# Substitutions in a minibinder against a NUDIX hydrolase

The target was a NUDIX hydrolase from Hyphomicrobiales: MTADLRVSIHTQYAALPYRPSPDGQLHVLLITSRDSGRWIIPKGWPMPGKTGPQVAAQEAFEEAGVIGKTGDVPVGSYRYVKRRRRTDSMTCLVEVFSLEVTDELERWPETRRRVRSWFTPQDAAARVDEAELKALIGMYGLPR

The starting design was an 81-residue minibinder: DDDTDEENLDILAGYRDVFLEIARAAGKGQPVSASLVDLVISYAQRLQRRFAERADDYSPETLRAANALLDKMLTILRALQ

A model of the two together, with the target as the first chain:
């Protein structure tokens, strides 16, 4: 048992969108955060009546304008600190589900609030802030 | 996530754009993805809750217009299911 069991961990669910590319690698999709413009993957809070994969798929649609096949089991997780105001912050545990992109919408709900771009796994890992997320993305660049 | 009245209205505009593309395709007899329709319905329901939770942040006219638009779009989307 660790001291962390006394601290509320706030769960979110994320999609890691990917596609094959002509270079033989999988490419991954990142979006910019609304607040600071940092590169992230689509993520959000639990939704009533939805599983983690279903939330991940919904957020990928809403934030990134992509639709695809979502894995049923997380490929991993990462933590980040969400700053709310002044000194108030919370720790979020993000469960990450793969999403094999089958459709990319030209217009989507958050088109006006987000930039969307495809990256090699190496470039995507360099752009995100969280070390655990860098490691998850880096796995998509490994030979099979 | 601290939503503002401008943020919810911007998101509503993006939602309407997706809805209009679905409605145009359906009106021409073109196939519309069932999974896309489900995602758009789910988003519309979440946006209804956001407006209800922050009702005091909007004029009554704005709130009525937003709710009327969402209700109409949901009626059409549900008919496509």
């Amino acid at each position: 048992m660790t001291a962390d069991l006394r601290v509320s961990i706030h769960t979110q669910y994320a999609a890691l969108p990917y596609r094959p590319s002509p270079d033989g690698q999988l490419h991954v999709l990142l979006i910019t955060s609304r607040d600071s413009g940092r590169w992230i993957i689509p993520k959000g809070w639990p939704m009533p009546g939805k599983t983690g994969p279903q939330v991940a798929a919904q957020e990928a649609f809403e934030e990134a304008g992509v639709i695809g096949k979502t894995g049923d089991v997380p490929v991993g997780s990462y933590r980040y600190v969400k700053r709310r105001r002044r000194t108030d912050s919370m720790t979020c545990l993000v469960e990450v589900f793969s999403l094999e992109v089958t459709d990319e919408l030209e217009r989507w709900p958050e088109t006006r609030r987000r930039v969307r771009s495809w990256f090699t796994p190496q470039d995507a890992a360099a752009r995100v802030d969280e070390a655990e997320l860098k490691a998850l993305i880096g796995m998509y660049g490994l030979p099979r | 996530d601290d939503d503002t009245d401008e943020e919810n209205l911007d998101i509503l505009a993006g939602y309407r754009d997706v809805f209009l593309e679905i409605a145009r395709a359906a009106g021409k007899g073109q196939p519309v993805s069932a999974s896309l329709v489900d995602l758009v319905i789910s988003y519309a329901q979440r946006l209804q809750r956001r407006f209800a939770e922050r009702a005091d942040d909007y004029s009554p006219e704005t709130l009525r217009a937003a709710n009327a638009l969402l209700d109409k779009m949901l009626t059409i989307l549900r008919a496509l299911q």

The target's site combined a hydrophobic patch (F61, I67, W108 and P109) with loop arginines (R34, R107, R112 and R113) and a polar stretch of helix (Q58, E59 and E62). The binder's helix 1 faced the arginines with acidic side chains, while helix 2 lay against the patch and its polar neighbors.

Every structure and every effect on binding here came from computation, not experiment. Each step modified the incumbent, the best design so far, and substitutions were carried forward only if the variant outranked it.

## Step 1: D1->I, E7->L and G14->Y

Placed in the starting design, D1->I, E7->L and G14->Y shifted predicted binding unfavorably. The binder's D1 had formed a salt bridge with target K82, and its E7 with target R34 and R113, while G14 had grazed target W108, P109 and R112. The variant could not be placed reliably on the target. Lost charges or added bulk could have been responsible.

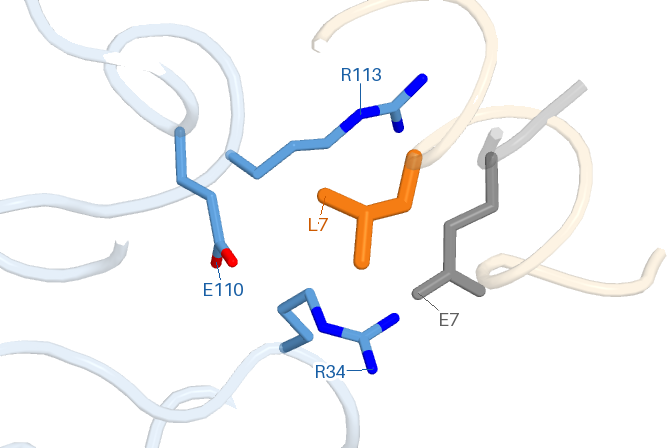
E7->L beside target R34, E110 and R113, with the old side chain in gray, the new one in orange and target residues in blue. Dashes in these pictures mark polar contacts in a single prediction; the text counts only contacts that most of the models share.

## Step 2: D1->L, I11->V and L36->E

In predicted binding, the D1->L, I11->V and L36->E variant was impaired, and it gave no dependable bound arrangement. The binder's L36 had rested on target F61 and I67, an unwelcoming place for a carboxylate. But D1's charge was also gone, and I11 had been shortened beside target P109, so the cause remained open.

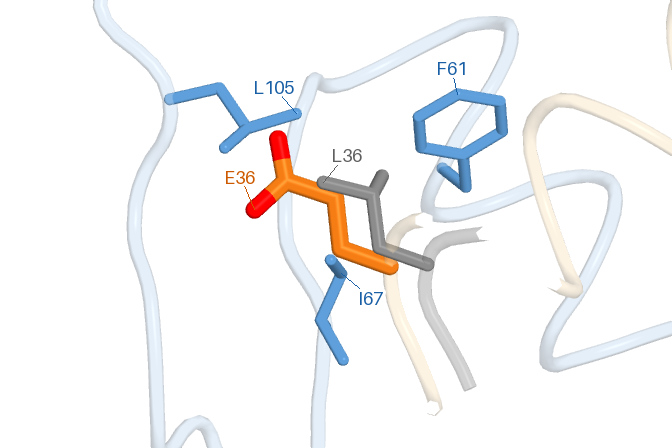
L36->E with target F61, I67 and L105.

## Step 3: E7->A and D17->S

When E7->A and D17->S were modeled, the complex was about as stable as before. On helix 1, A7 gave up salt bridges to target R34 and R113, and S17 traded one with target R112 for packing against R107. The binder's R50 also came near the like charge of target R34. These bridges seemed dispensable here, unless the new packing made up for them.

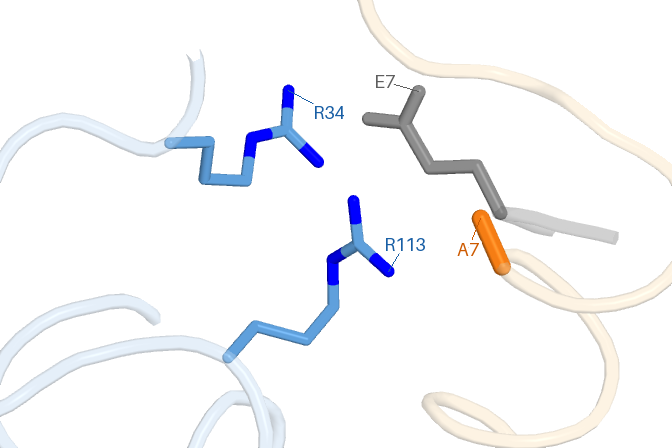
E7->A beside target R34 and R113.

## Step 4: D1->Y

On its own, D1->Y moved predicted binding in an unfavorable direction and left the binder's placement uncertain. Tyrosine could not reproduce the salt bridge between the binder's N-terminal loop and target K82. All three variants with an uncharged side chain here had now behaved alike, suggesting that the acid helped orient the starting design.

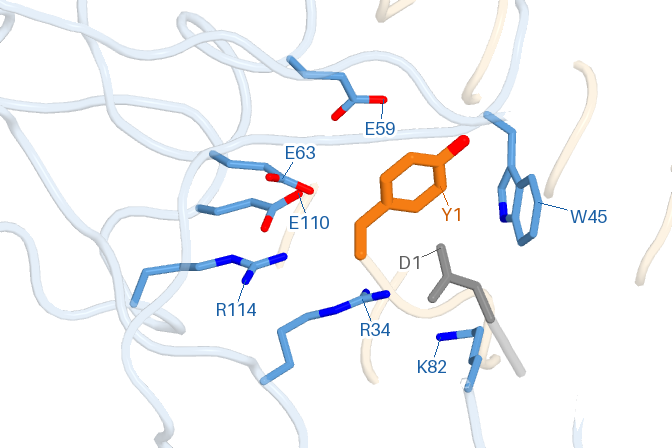
D1->Y, with the variant laid onto the earlier design's pose, among target R34, W45, E59, E63, K82, E110 and R114.

## Step 5: S35->Y and L36->M

The S35->Y and L36->M variant was essentially unchanged in predicted binding. On helix 2, Y35 leaned on target I67, which serine had only brushed. M36 kept target I67 but exchanged F61 for L105, and the binder's S42 lost its hydrogen bond to target Q58. Gains and losses may have canceled.

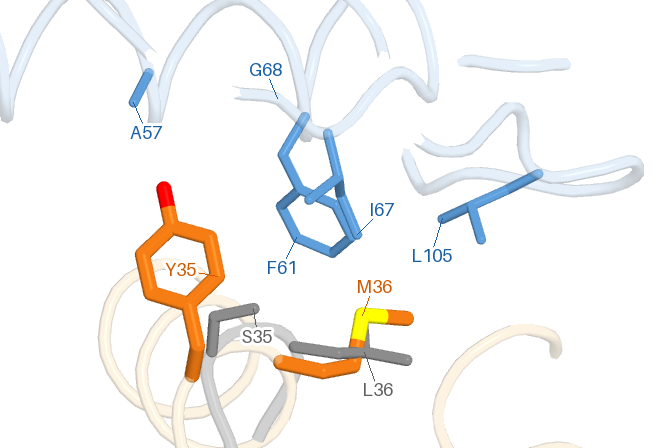
L36->M and S35->Y with target A57, F61, I67, G68 and L105.

## Step 6: L36->Y

Modeling L36->Y left the stability of the complex about the same. The ring kept leucine's contacts with target F61 and I67 and reached L105, but the binder's S42 again lost its bond to target Q58. Position 36 appeared to accept various large, mostly nonpolar side chains without rewarding extra size.

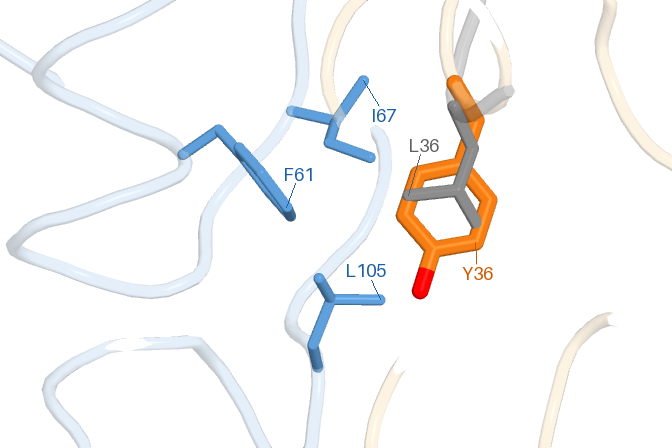
L36->Y against target F61, I67 and L105.

## Step 7: D3->F and Y43->F

Together, D3->F and Y43->F produced a large favorable shift in predicted binding, and the variant became the incumbent. The binder's D3 had lacked a steady partner, whereas F3 settled against target R34 and E110. F43 retained tyrosine's packing on target E62 and P109. Helix 1 also gained packing, with D10 against target R112 and I11 against target E110.

An aromatic ring can lie along the carbon stems of charged side chains, so F3 may have anchored the loop. Removing the hydroxyl at 43 may also have made that ring easier to bury. This step could not separate the two.

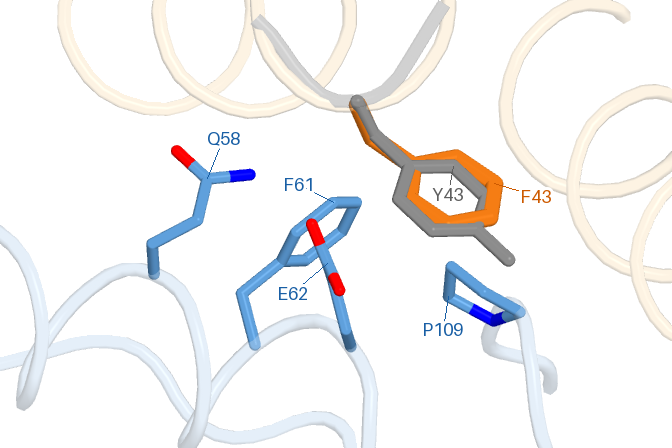
Y43->F with target Q58, F61, E62 and P109.

## Step 8: D1->E, E7->R and I11->L

Predicted binding of the D1->E, E7->R and I11->L variant was severely impaired. Position 1 left target W45 and approached the like charge of target D35. R7 paired with target E110 but sat near target R34, formerly a salt-bridge partner, and R114.

L11 added packing on target E62, and the binder's D10 and Y15 found new partners, but F3 lost its packing, as did D10 on target R112. Charge repulsion plausibly rearranged the interface.

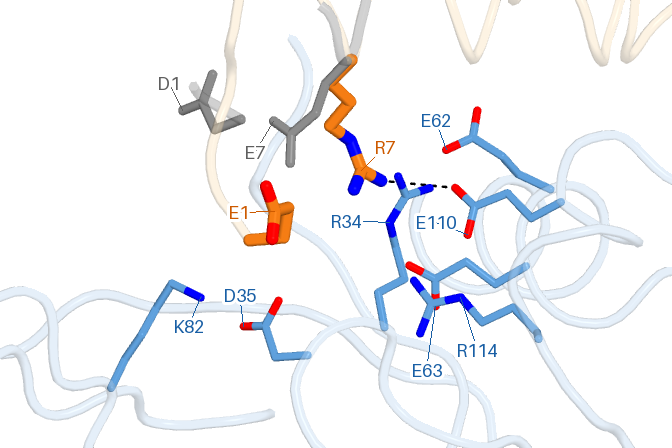
E7->R and D1->E, with the old binder laid onto the new pose, among target R34, D35, E62, E63, K82, E110 and R114.

## Step 9: E6->Q and F43->L

With E6->Q and F43->L, the modeled complex was greatly destabilized, and no trustworthy binding geometry emerged. The binder's E6 had formed a salt bridge with target R113, and its F43 had covered target E62 and P109. Glutamine lacks the charge and leucine the broad, flat face, so either loss could have mattered.

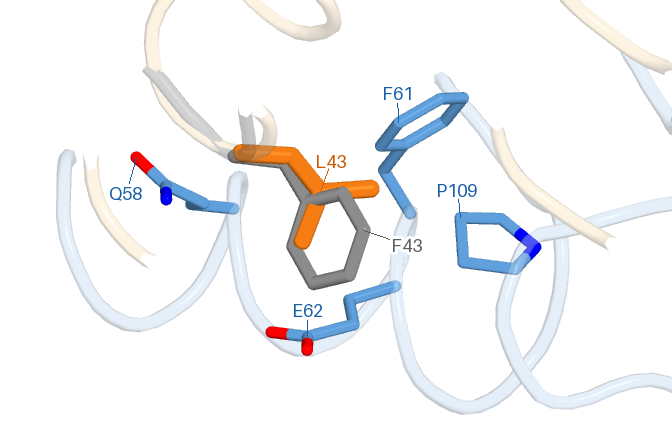
F43->L with target Q58, F61, E62 and P109.

## Step 10: V40->M

Introduced into the incumbent, V40->M greatly strengthened predicted binding and was carried forward. Both side chains touched target F61 from helix 2, but methionine is longer and more flexible and may have fitted the ring more closely. The binder's L39 gained packing on target I67, and its R16 no longer sat near the like charge of target R112, although F3 lost contact with target E110.

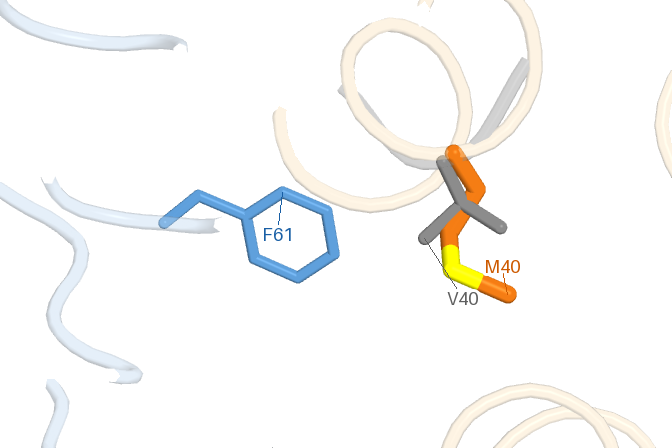
V40->M beside target F61.

## Step 11: A13->Y and Y15->W

The A13->Y and Y15->W variant was predicted to bind less well. W15 lay against target F61 and P109, where tyrosine had only skimmed P109, while Y13 lost alanine's faint contact with target R112. The binder's D10, I11 and D17 all lost packing, and its D1 approached target E59, E63 and E110. The added bulk may have displaced helix 1.

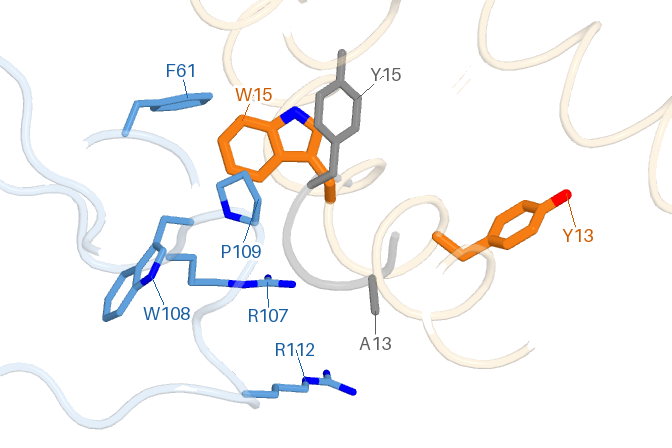
Y15->W and A13->Y with target F61, R107, W108, P109 and R112.

## Step 12: G14->W

When G14->W was modeled, the complex was destabilized. Glycine had made little contact, whereas tryptophan pressed against target F61, R107, W108 and P109 and hydrogen-bonded to the R107 backbone. However, the binder's D10 lost its hold on target R112 and R113, and I11 left target E110. The ring seemed to win its contacts at its neighbors' expense.

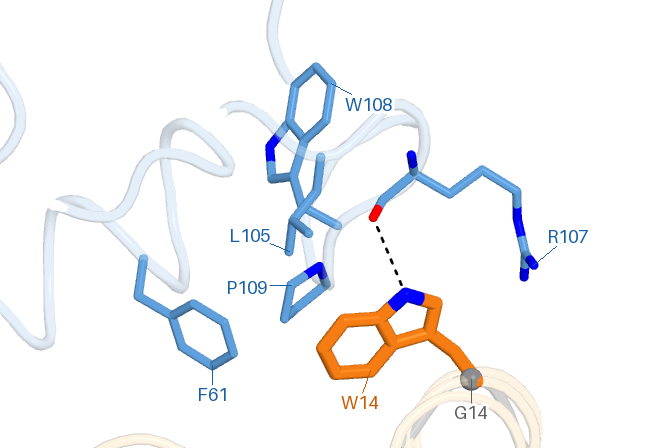
G14->W, with the old binder laid onto the new pose, among target F61, L105, R107, W108 and P109.

## Step 13: E7->D

Placing E7->D in the incumbent shifted predicted binding unfavorably. The shorter acid kept the salt bridges to target R34 and R113 but lost packing on R113, while the binder's D1 paired with target R114 near the like charge of E63. Since alanine had been tolerated in step 3, lost packing alone was an unconvincing explanation. Maintaining the bridges with a shorter reach may have strained the fit.

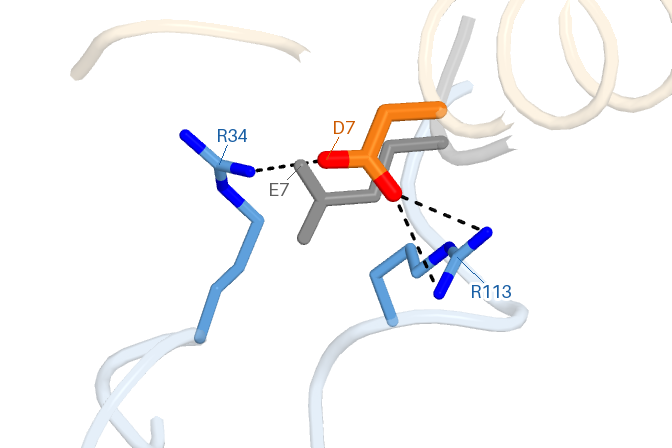
E7->D beside target R34 and R113.

## Step 14: S35->T and L39->Y

Computed binding was about the same for the S35->T and L39->Y variant. T35, like serine, hardly met target I67. Y39 preserved leucine's contacts with target Q58, F61 and I67 and added A57, but the binder's S42 lost its hydrogen bond to target K50, perhaps offsetting the gain.

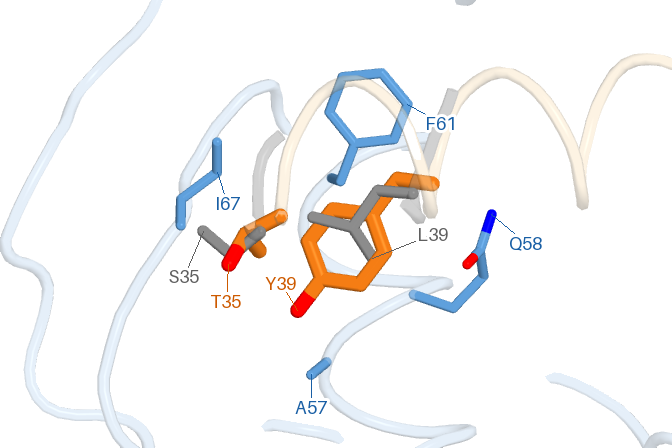
L39->Y and S35->T with target A57, Q58, F61 and I67.

## Step 15: F3->L

F3->L destabilized the modeled complex. Leucine still lay against target R34, but the binder's D10 and D17 lost their packing on target R112 and R107, respectively. This single change showed a preference for phenylalanine, possibly because a flat ring suits arginine better than a branched chain does.

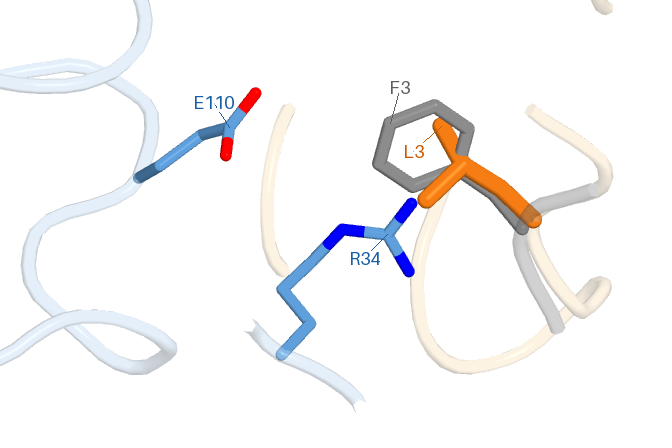
F3->L beside target R34 and E110.

## Step 16: M40->L and R46->M

Adding M40->L and R46->M to the incumbent sharply weakened predicted binding and left no reliable placement. The binder's R46 had touched target M47 and formed salt bridges with E59 and E62, which methionine cannot make. L40 may also have fitted target F61 less well, so neither substitution could be singled out.

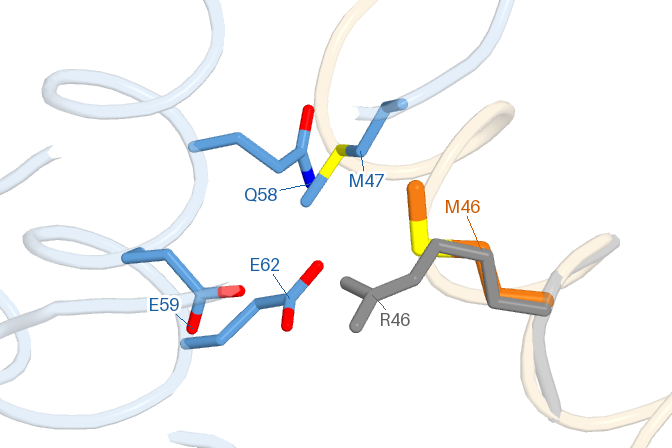
R46->M, with the variant laid onto the earlier design's pose, among target M47, Q58, E59 and E62.

## Step 17: D2->Y

In predicted binding, the D2->Y variant was effectively unchanged. Both side chains made only glancing contact with target R34. Although it sat next to the binder's F3, this ring apparently found no comparable surface to rest on.

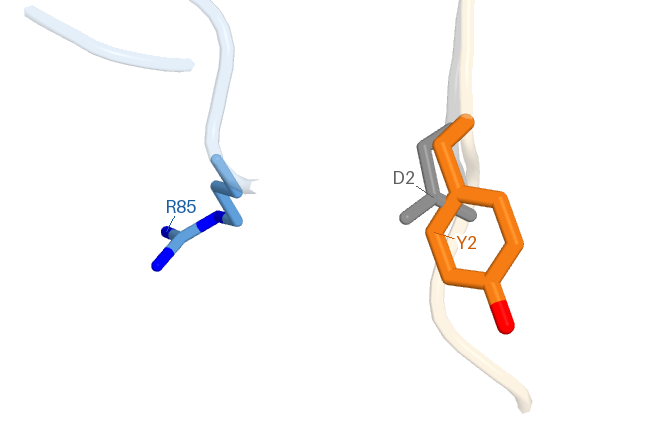
D2->Y shown with target R85.

## Step 18: D10->Q and D17->Y

When D10->Q and D17->Y were modeled, the complex became less stable. Q10 made only a hydrogen bond to target R113, replacing a salt bridge there and packing on R112 and R113. Y17 kept contact with target R107 but lost the bridge to R112. The binder's F43 gained target F61, yet neutralizing both acids beside an arginine-rich loop probably cost more.

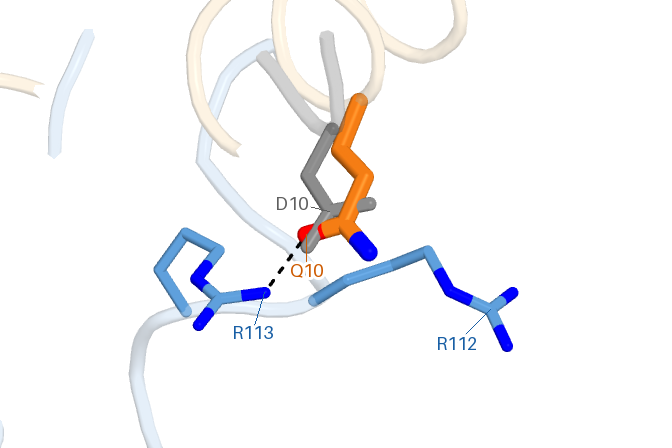
D10->Q beside target R112 and R113.

## Step 19: D5->A, S35->Q and S42->T

In the incumbent, D5->A, S35->Q and S42->T shifted predicted binding favorably, and all three were kept. Q35 lay along target I67 and reached the G68 backbone with a hydrogen bond. T42 kept serine's bond to target K50 and replaced the one to Q58 with packing, consistent with its extra methyl group. Position 5 had no stable contact before or after. The helix 2 changes offered the more visible explanation, but none of the three was tested alone.

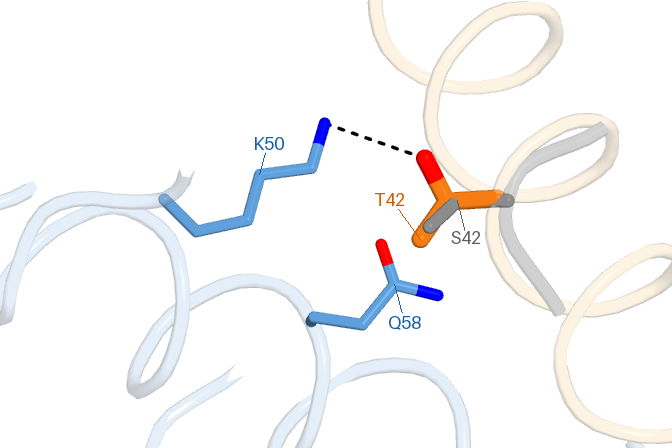
S42->T beside target K50 and Q58.

## The resulting design: D3->F, D5->A, S35->Q, V40->M, S42->T and Y43->F

The best design combined the substitutions from steps 7, 10 and 19. It ranked far above the start in predicted binding, and its interface was modeled with confidence.

Its sequence was: DDFTAEENLDILAGYRDVFLEIARAAGKGQPVSAQLVDLMITFAQRLQRRFAERADDYSPETLRAANALLDKMLTILRALQ

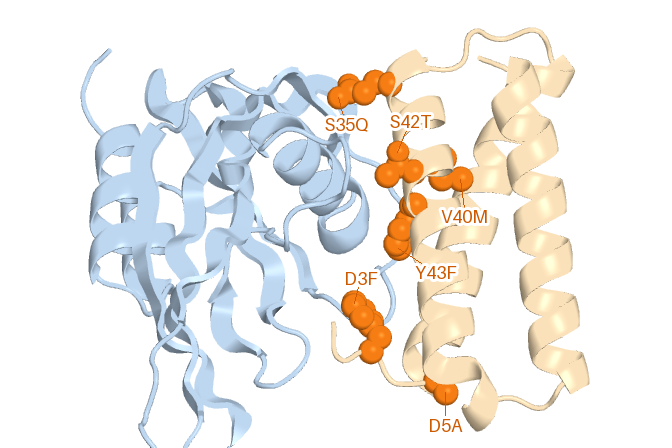
The whole final complex, with the target in pale blue, the binder in pale orange and side chains that differ from the start as orange spheres.

## What this target wanted from a binder

The predictions favored a hydrophobic face on helix 2, with L36, L39, M40 and F43 gathered around target F61. Methionine over valine at 40 was the clearest single gain, while 36 and 39 tolerated tyrosine without benefit. Around that face, the best design used polar side chains that could also pack: Q35 at target I67 and G68, T42 at target K50 and Q58, and R46 at target M47, E59 and E62.

Toward the target's arginines, the predictions favored an aromatic ring at binder position 3 and an acidic surface of D1, E6, E7, D10 and D17, with I11 and V18 packing nearby. The acids were not equally necessary: replacing D1 with tyrosine hurt the starting design, whereas E7 and D17 could give way together to small residues.

The substitutions to avoid, on these predictions, were a bulky ring at 14, aspartate at 7 and leucine at 3. Evidence from combined changes also cautioned against a positive charge at 7, an acid at 36, and losing the ring at 43 or the charge at 6, 10 or 46. Larger side chains often added contacts without improving predicted binding, particularly when their neighbors lost contacts in return.